# An antibody Fv against a cellulose synthase PilZ domain

The starting design is an antibody Fv modelled with loops from both chains resting on its target, the PilZ domain of putative cellulose synthase 3 from *Komagataeibacter xylinus*.

Target sequence: QTRNAPRVSVRLPVVVTDAHGRQMEGHTHDISLGGLAVGTRLATPDMVGGEVTVRYDSARDGIHVGVPARVLDARDGTLRLRWAVRDLEDERQVVSMVFG

Starting design: VH: EVQLLESGGGLVQPGGSLRLSCAASGFTFSYDAMSWVRQAPGKGLEWVSSIAPDGRSTYYADSVKGRFTISRDNSKNTLYLQMNSLRAEDTAVYYCARRWGVTWSSYYGKEVWGQGTTVTVSS VL: QAVLTQPASLSASPGASASLTCTLRSGISVGERQIYWYQQKPGSPPQYLLRYWSDSDKQQGSGVPSRFSGSKDASANAGILLISGLQSEDEADYYCMIHLGNSAVFGGGTKLTVL

Backbone model:
């Protein structure tokens, strides 16, 4: 976990895929090196405590690789996620999304 | 025309190993999470394992943790299940499945199951 | 104690309705779970029927007739699959499923006989 990284209010289109194959399109509300909030109509409480993969397909980057995150909260159309970075590739993706 | 075709089942002694394969076609395989689900003779369905689209996150039922390894090769559109230390209770038809979540884009496809491959663990 | 409990069998007449229950273990609230339903005919793989969260958040499987519908009974802590206008081809095994964290759990299944 990083320290209190700054949050950036940015609306990026993302696809969230959970461990069960459920895919949810949404957009970020905010994002930081530690986590993000994603707006999606389909956020439900049964996602809390599970792991998802957040994928951002930037035209600039052309990347389809998802970064894992843990679901901290899923209510009111919003997922609150904490990044579960596995390696430098994941870290670079998060940095690219935050500082873009 | 999404199709999933399992193979690699057979008869094996307890303690043995098998590797199951699932060939996928008709969709962008690398975008979808995949699962293995098994069904023992005359019994119900049991989830075995799931894998994230990029193959880097894997999940297992407690009954198979440490013995089974799920993997995928996205360049070959193929899902795998390596089964080691097999036990009689692993005898089942093994299905691969593409599952989908709730989405507004509506093209994330239908949940699709393969026809299954039979694993028999018997001395 | 089983996470999901389904009656082993159920019989109903053609044209009638069948109500298949999937009861969640104490400590797991049906109000907080997506309930998935699957049909399996002899010799065939399972087929996804539908998912139910709420009346405004549900999904019918592709090609699944509208006479199949889902609901929840909060007082019984159960998911419900309703099949109306029963037809002989509805004779099958029916499984419910929920997600628990990163795991999936199926019920034991109900064999529906249409007589």
């Amino acid at each position: 976990q990083t320290r209190n990284a700054p949050r950036v209010s940015v609306r990026l289109p993302v696809v969230v895929t959970d461990a069960h194959g459920r895919q949810m399109e949404g957009h970020t509300h905010d994002i930081s090196l530690g986590g993000l909030a994603v707006g999606t109509r389909l956020a439900t409480p049964d996602m809390v405590g599970g792991e998802v993969t957040v994928r951002y397909d930037s035209a600039r980057d052309g990347i389809h690789v998802g970064v894992p995150a843990r679901v901290l909260d899923a209510r009111d159309g919003t997922l609150r996620l904490r990044w579960a970075v596995r390696d430098l590739e994941d870290e670079r993706q998060v940095v690219s999304m935050v500082f873009g | 025309e999404v199709q999933l075709l399992e193979s690699g089942g057979g008869l094996v002694q307890p303690g043995g190993s098998l590797r199951l394969s699932c060939a996928a076609s008709g969709f962008t395989f690398s975008y979808d999470a995949m699962s293995w689900v098994r069904q023992a003779p005359g019994k119900g369905l049991e989830w075995v394992s799931s894998i994230a689209p990029d193959g880097r996150s894997t999940y297992y039922a407690d009954s198979v943790k440490g013995r089974f390894t799920i993997s995928r090769d996205n360049s070959k559109n193929t899902l795998y299940l390596q089964m080691n230390s097999l036990r009689a209770e692993d005898t089942a038809v093994y299905y691969c499945a593409r599952r989908w979540g709730v989405t507004w884009s509506s093209y994330y496809g239908k949940e699709v199951w393969g026809q299954g491959t039979t694993v028999t663990v018997s001395s | 104690q089983a996470v999901l409990t389904q009656p082993a069998s159920l019989s109903a007449s053609p044209g009638a309705s069948a109500s298949l229950t999937c009861t969640l273990r104490s400590g797991i609230s049906v109000g907080e779970r997506q309930i998935y339903w699957y049909q399996q005919k002899p010799g065939s793989p399972p087929q996804y029927l539908l998912r139910y969260w709420s009346d405004s958040d549900k999904q019918q499987g592709s090609g699944v007739p509208s006479r199949f519908s889902g609901s929840k009974d909060a007082s019984a802590n159960a998911g419900i699959l309703l099949i109306s206008g029963l037809q002989s081809e509805d004779e099958a095994d029916y499984y419910c499923m929920i997600h628990l964290g990163n795991s999936a759990v199926f019920g034991g299944g109900t064999k529906l006989t249409v007589l």

The structures here are computed, so every effect on binding is a prediction rather than a measurement. Numbering runs sequentially along each chain; H: and L: mark the antibody's heavy and light chains, and target residues have no prefix.

The Fv sits over two target strands joined by a turn at Ala19 and His20. H:Gly101 makes a main-chain hydrogen bond with Gly21, while H:Tyr31 and H:Asp32 bond to Gln23. CDR-L3 meets the turn through L:His99, L:Gly101 and L:Asn102.

On one flank, CDR-H2 faces a charged patch, where H:Asp54 pairs with Arg86, H:Arg56 with Asp87, Glu89 and Asp90, and H:Tyr59 bonds to Glu51. On the other, H:Trp104 lies against Arg41 and Leu42, and CDR-L1 and CDR-L2 cover Thr44 to Asp46.

## Step 1: H:Ala52→Leu

H:Ala52→Leu comes out ahead in the prediction and becomes the running best. This CDR-H2 alanine only grazes Thr53, whereas leucine reaches Thr17 and Ala19. The longer hydrophobic side chain probably fills space beside these small residues, which seems to outweigh losing H:Pro53's contact with Thr17 and L:Gln34's backbone hydrogen bond to Asp46.

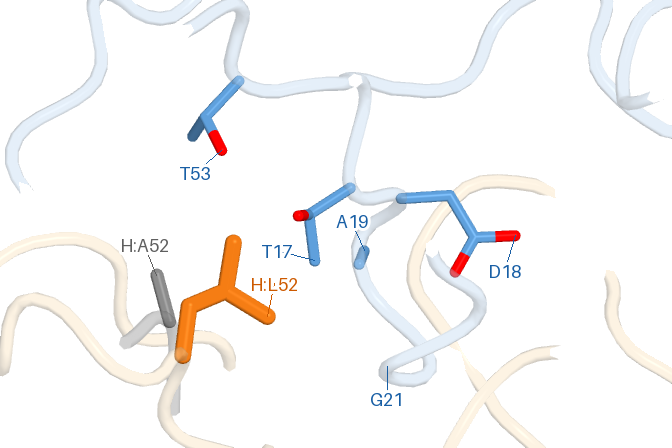
H:Ala52→Leu, with the old side chain in gray, the new one in orange, and target residues Thr17, Asp18, Ala19, Gly21 and Thr53 in blue. Each close-up shows one of several predicted models, with close polar atoms joined by dashes; the description keeps to bonds found in a majority of the models.

## Step 2: H:Trp100→Gly

H:Trp100→Gly ranks about level with the running best and is not kept. The CDR-H3 tryptophan rests on Gln23, while glycine just brushes Gly21. Its neighbours may compensate: H:Arg99 meets His20, H:Thr103 bonds to the Gln23 backbone, and H:Trp104 trades Met24 and Arg41 for a hydrogen bond to Glu25.

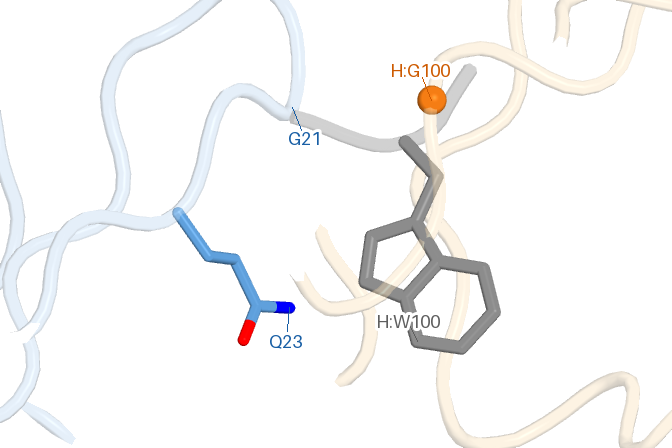
H:Trp100→Gly beside target residues Gly21 and Gln23.

## Step 3: H:Thr103→Ile

H:Thr103→Ile brings a large predicted loss, so threonine stays. This CDR-H3 residue makes only glancing contact with Gln23 and Met24, yet with isoleucine the Fv cannot be placed reliably. The loop may need the hydroxyl or lack room for a larger group, but the contacts do not settle it.

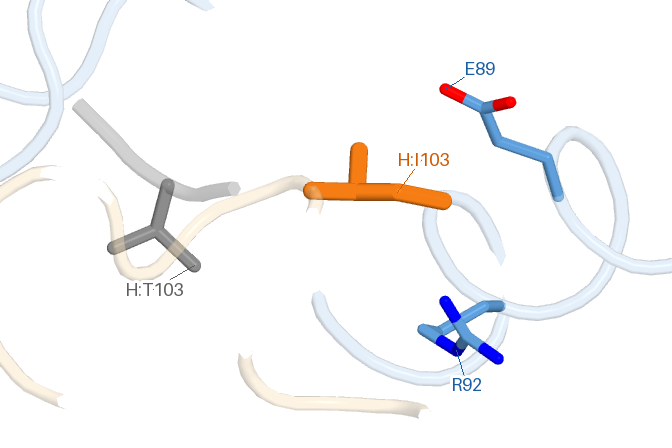
H:Thr103→Ile, with the previous binder superposed on the new pose and target residues Glu89 and Arg92 drawn.

## Step 4: L:His99→Phe

With L:His99→Phe the prediction hardly moves, and the running best stands. Both rings lie against His20 from CDR-L3, and phenylalanine also reaches Arg22. CDR-H3 gains contacts along Gly21 to Gln23, while H:Leu52 loses Ala19. A flat ring appears sufficient here, with or without histidine's nitrogens.

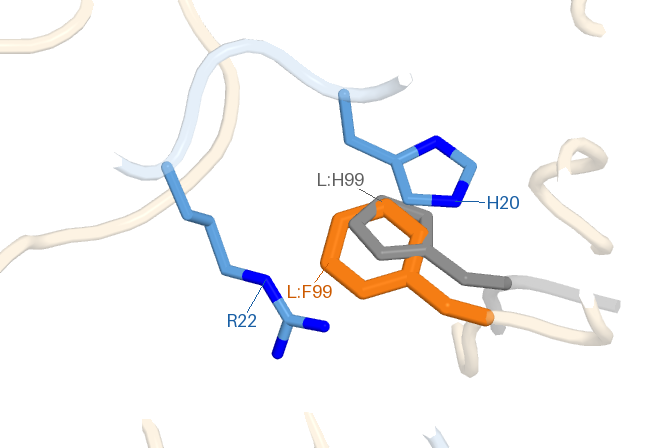
L:His99→Phe with target residues His20 and Arg22.

## Step 5: L:Glu32→Ile

The L:Glu32→Ile variant is expected to be a far weaker binder and is dropped. The CDR-L1 glutamate sits against Pro45, in a short helical segment, and the mutant has no dependable binding position. A branched, greasy side chain may suit this site poorly or disturb the loop, though one cannot tell which from the contacts.

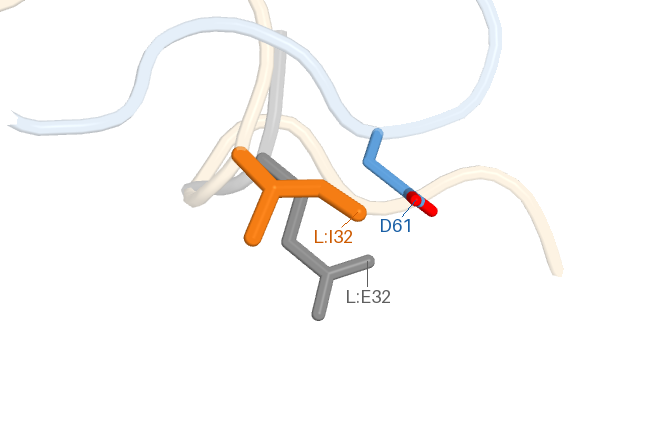
L:Glu32→Ile, with the previous binder overlaid on the new pose and target residue Asp61 drawn.

## Step 6: H:Asp54→Asn

H:Asp54→Asn probably ranks lower, and aspartate is retained. Neutralizing this CDR-H2 residue replaces its salt bridge to Arg86 with packing against Val65. H:Arg56 also loses Arg86 and its salt bridge to Asp90, and H:Leu52 leaves Ala19, although H:Tyr31 picks up Arg60 and Asp61. The negative charge plausibly helps H:Arg56 tolerate the like charge of Arg86 close by.

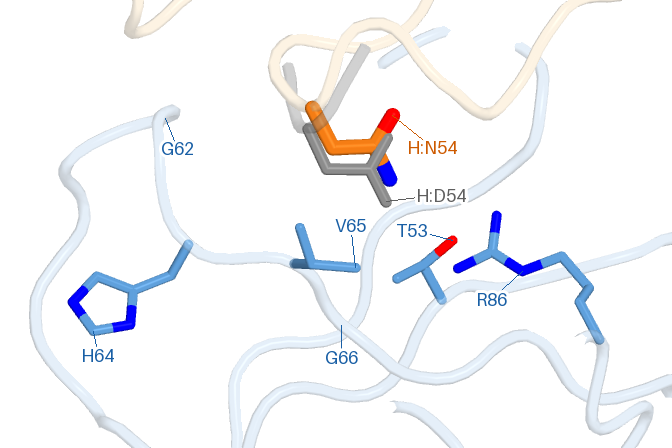
H:Asp54→Asn among target residues including Thr53, His64, Val65 and Arg86.

## Step 7: H:Trp104→Phe

H:Trp104→Phe falls far behind in the prediction and is discarded. In the running best this CDR-H3 indole covers Met24 and Arg41; with phenylalanine, the model finds no convincing arrangement of the complex. Methionine and arginine both pack well against broad aromatic faces, and the smaller ring may be unable to stand in.

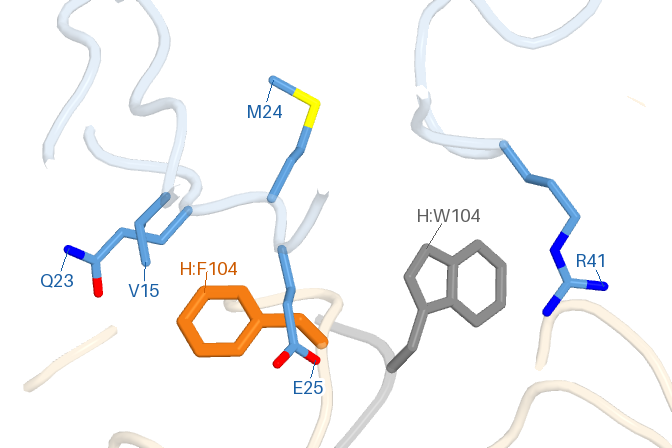
H:Trp104→Phe with target residues Val15, Gln23, Met24, Glu25 and Arg41.

## Step 8: H:Tyr31→Asp

H:Tyr31→Asp gives a predicted gain and joins H:Leu52 in the running best. The CDR-H1 tyrosine leans on His64 and makes a backbone hydrogen bond to Gln23. Aspartate only skims Gln23, and H:Trp104 loses Met24, so the contacts do not explain the gain. A small, well-solvated residue may simply be easier to accommodate here.

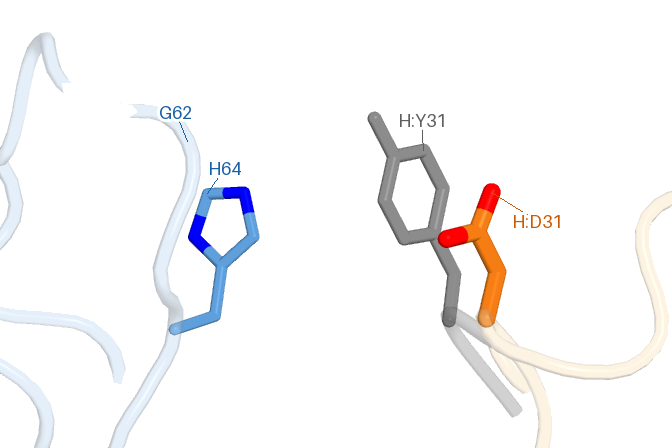
H:Tyr31→Asp near target residues Gly62 and His64.

## Step 9: H:Trp100→Gly

On the H:Asp31 background, H:Trp100→Gly again makes little predicted difference and is left out. Tryptophan now only grazes Gly21 and Arg22, and glycine grazes Gly21. Elsewhere H:Leu52 gains Asp18, H:Arg56 gains Val65 and H:Val102 gains Gln23. Unlike H:Trp104, this tryptophan appears dispensable.

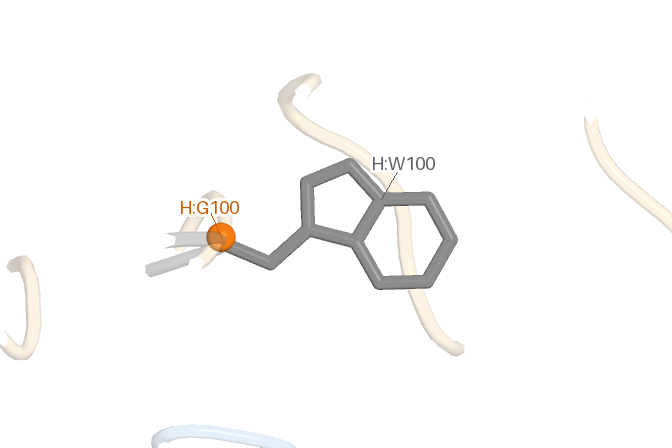
H:Trp100→Gly, with no target residue near enough to draw.

## Step 10: L:Leu100→His

L:Leu100→His ranks about the same, leaving the running best unchanged. Neither side chain keeps a steady hold on the target, which probably explains the tolerance at this CDR-L3 position. The heavy chain adds contacts with Arg22, Gln23 and Val65, while L:Trp53 comes away from Thr44 and Pro45.

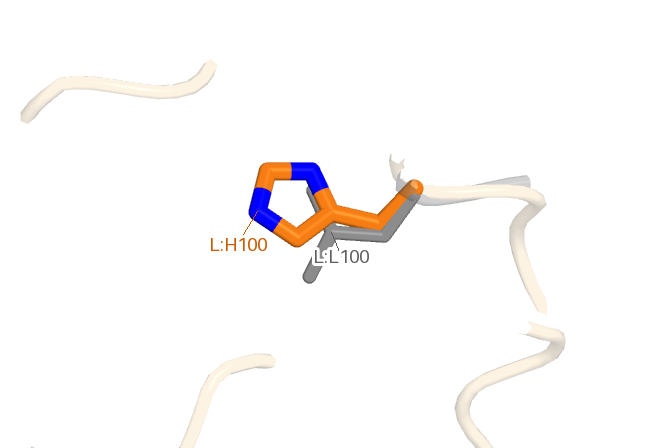
L:Leu100→His, with no target residue within drawing distance.

## Step 11: L:His99→Phe

Repeated with H:Asp31 present, L:His99→Phe comes out even in the prediction, so histidine remains. Either ring keeps the His20 contact. CDR-H3 gains packing against His20, Arg22 and Met24, perhaps balancing the losses of H:Leu52 on Thr17, L:Trp53 on Thr44 and L:Gly101's backbone bond to His20.

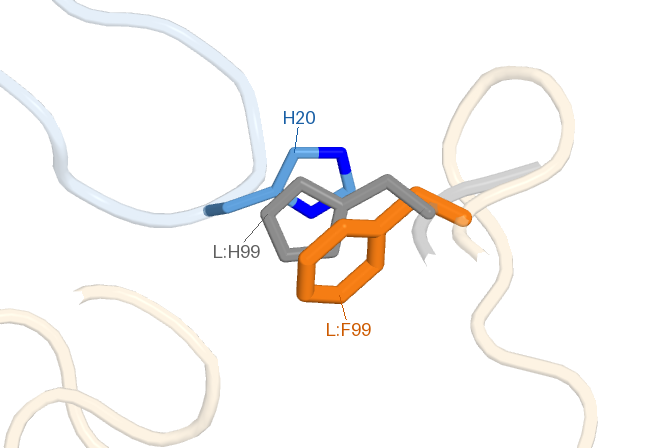
L:His99→Phe beside target residue His20.

## Step 12: L:Trp53→His

The L:Trp53→His variant is expected to be a stronger binder and becomes the running best. The CDR-L2 tryptophan lies on Thr44 and Pro45, whereas histidine has no persistent target contact. No new interaction accounts for the gain. One possibility is that the bulky indole costs more to fit than its packing returns.

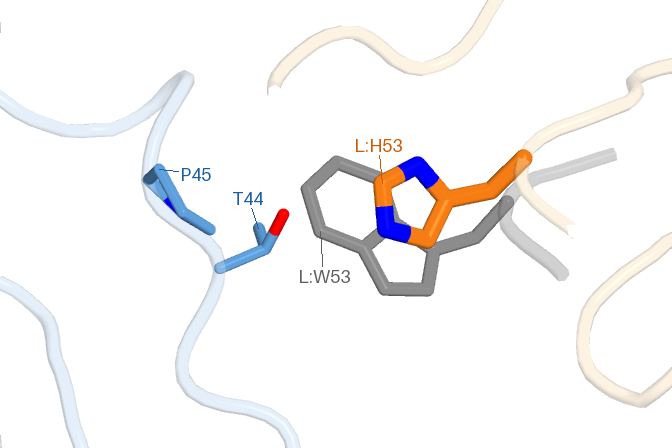
L:Trp53→His with target residues Thr44 and Pro45.

## Step 13: L:Gly101→Asn

A slight predicted loss follows L:Gly101→Asn, and glycine stays. The backbone hydrogen bond from CDR-L3 to His20 survives, asparagine adds contact with Gly49, and CDR-H3 gains contacts with Gly21 and Gln23. These additions leave the loss unexplained, although glycine's conformational freedom may suit the loop.

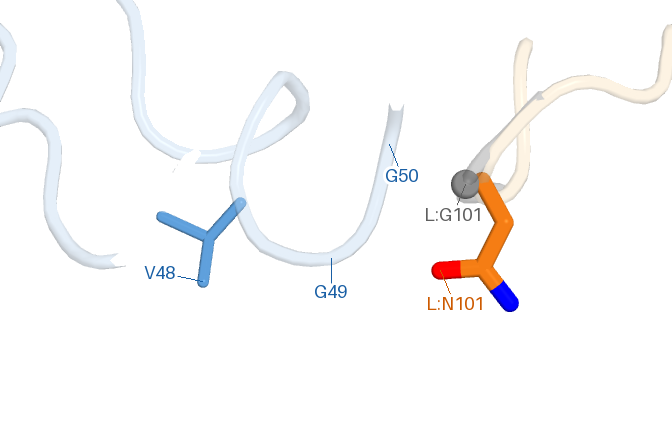
L:Gly101→Asn alongside target residues Val48, Gly49 and Gly50.

## Step 14: H:Ser57→Gln

H:Ser57→Gln ranks lower and is not carried forward. The CDR-H2 serine sits just within reach of Thr53 and Arg86. Glutamine settles against Thr53 and H:Trp100 gains contacts from His20 to Arg22, but H:Arg56 loses its packing with Arg86 and its salt bridge to Asp90. The same losses appear in step 6, suggesting that this charged network matters and is easily disturbed.

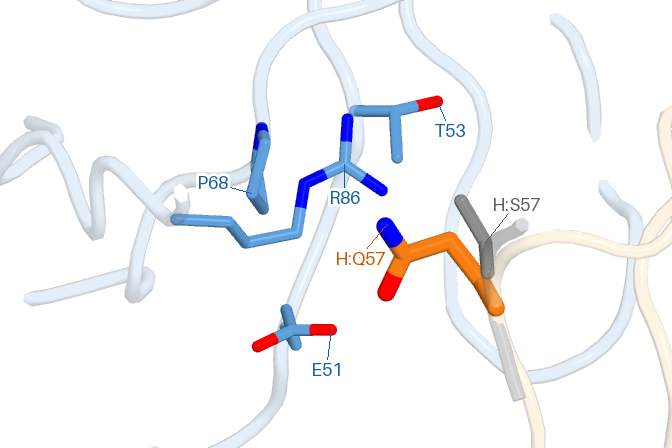
H:Ser57→Gln with target residues Glu51, Thr53, Pro68 and Arg86.

## Step 15: H:Ala33→Gln

H:Ala33→Gln comes out slightly behind in the prediction, so alanine is kept. From CDR-H1, alanine lightly touches His20 and Gly21; glutamine presses against both and bonds to the Ala19 backbone. Other heavy-chain contacts form with Arg22, Met24 and Arg86. The contacts alone do not explain the result, but confining a long polar side chain may cost more than they repay.

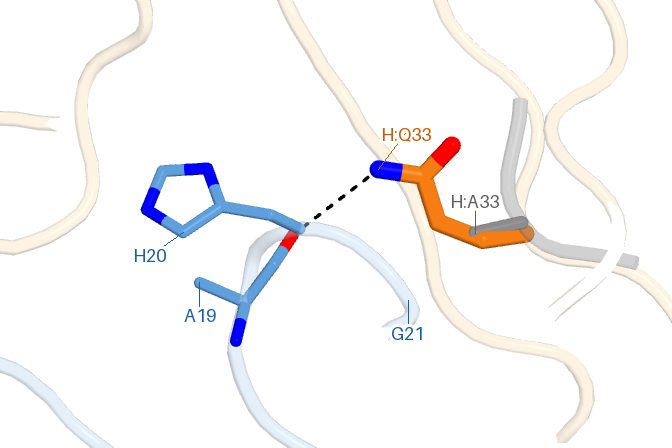
H:Ala33→Gln at target residues Ala19, His20 and Gly21.

## The final design: H:Tyr31→Asp + H:Ala52→Leu + L:Trp53→His

The best design overall carries the mutations from steps 1, 8 and 12. It ranks far higher than the start, and its interface is predicted with moderate confidence.

Final sequence: VH: EVQLLESGGGLVQPGGSLRLSCAASGFTFSDDAMSWVRQAPGKGLEWVSSILPDGRSTYYADSVKGRFTISRDNSKNTLYLQMNSLRAEDTAVYYCARRWGVTWSSYYGKEVWGQGTTVTVSS VL: QAVLTQPASLSASPGASASLTCTLRSGISVGERQIYWYQQKPGSPPQYLLRYHSDSDKQQGSGVPSRFSGSKDASANAGILLISGLQSEDEADYYCMIHLGNSAVFGGGTKLTVL

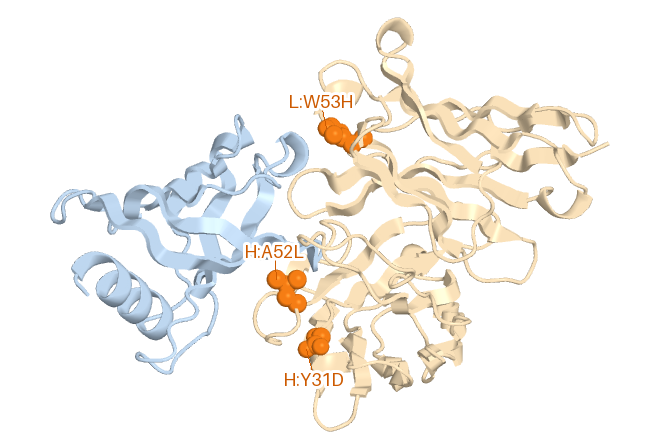
The whole final complex, with the target in pale blue, the binder in pale orange, and H:Asp31, H:Leu52 and L:His53 as orange spheres.

## What this target wants from a binder

The predictions favor a binder that pairs its main chain with the target strand at Gly21 and Gln23, as H:Gly101, H:Val102 and H:Thr103 do in the final model. Around the adjoining turn, they favor leucine at H:52 against Thr17, accept either histidine or phenylalanine at L:99 against His20, and slightly prefer the small residues at H:33 and L:101. H:Tyr59 and L:Asn102 hold Ala19 and Glu51, though neither is tested by mutation.

On the flanks, the models favor tryptophan at H:104 against Arg41 and glutamate at L:32 beside Pro45. H:Arg56 pairs with Asp87 and Asp90, an arrangement that seems best supported by serine at H:57 and probably an acid at H:54.

The clearest things to avoid are isoleucine at H:103 or L:32 and phenylalanine at H:104. Extra contact is an unreliable guide: the longer amide side chains at H:33, H:57 and L:101 touch more of the target yet rank lower, while replacing bulky aromatics with aspartate at H:31 and histidine at L:53 gives predicted gains.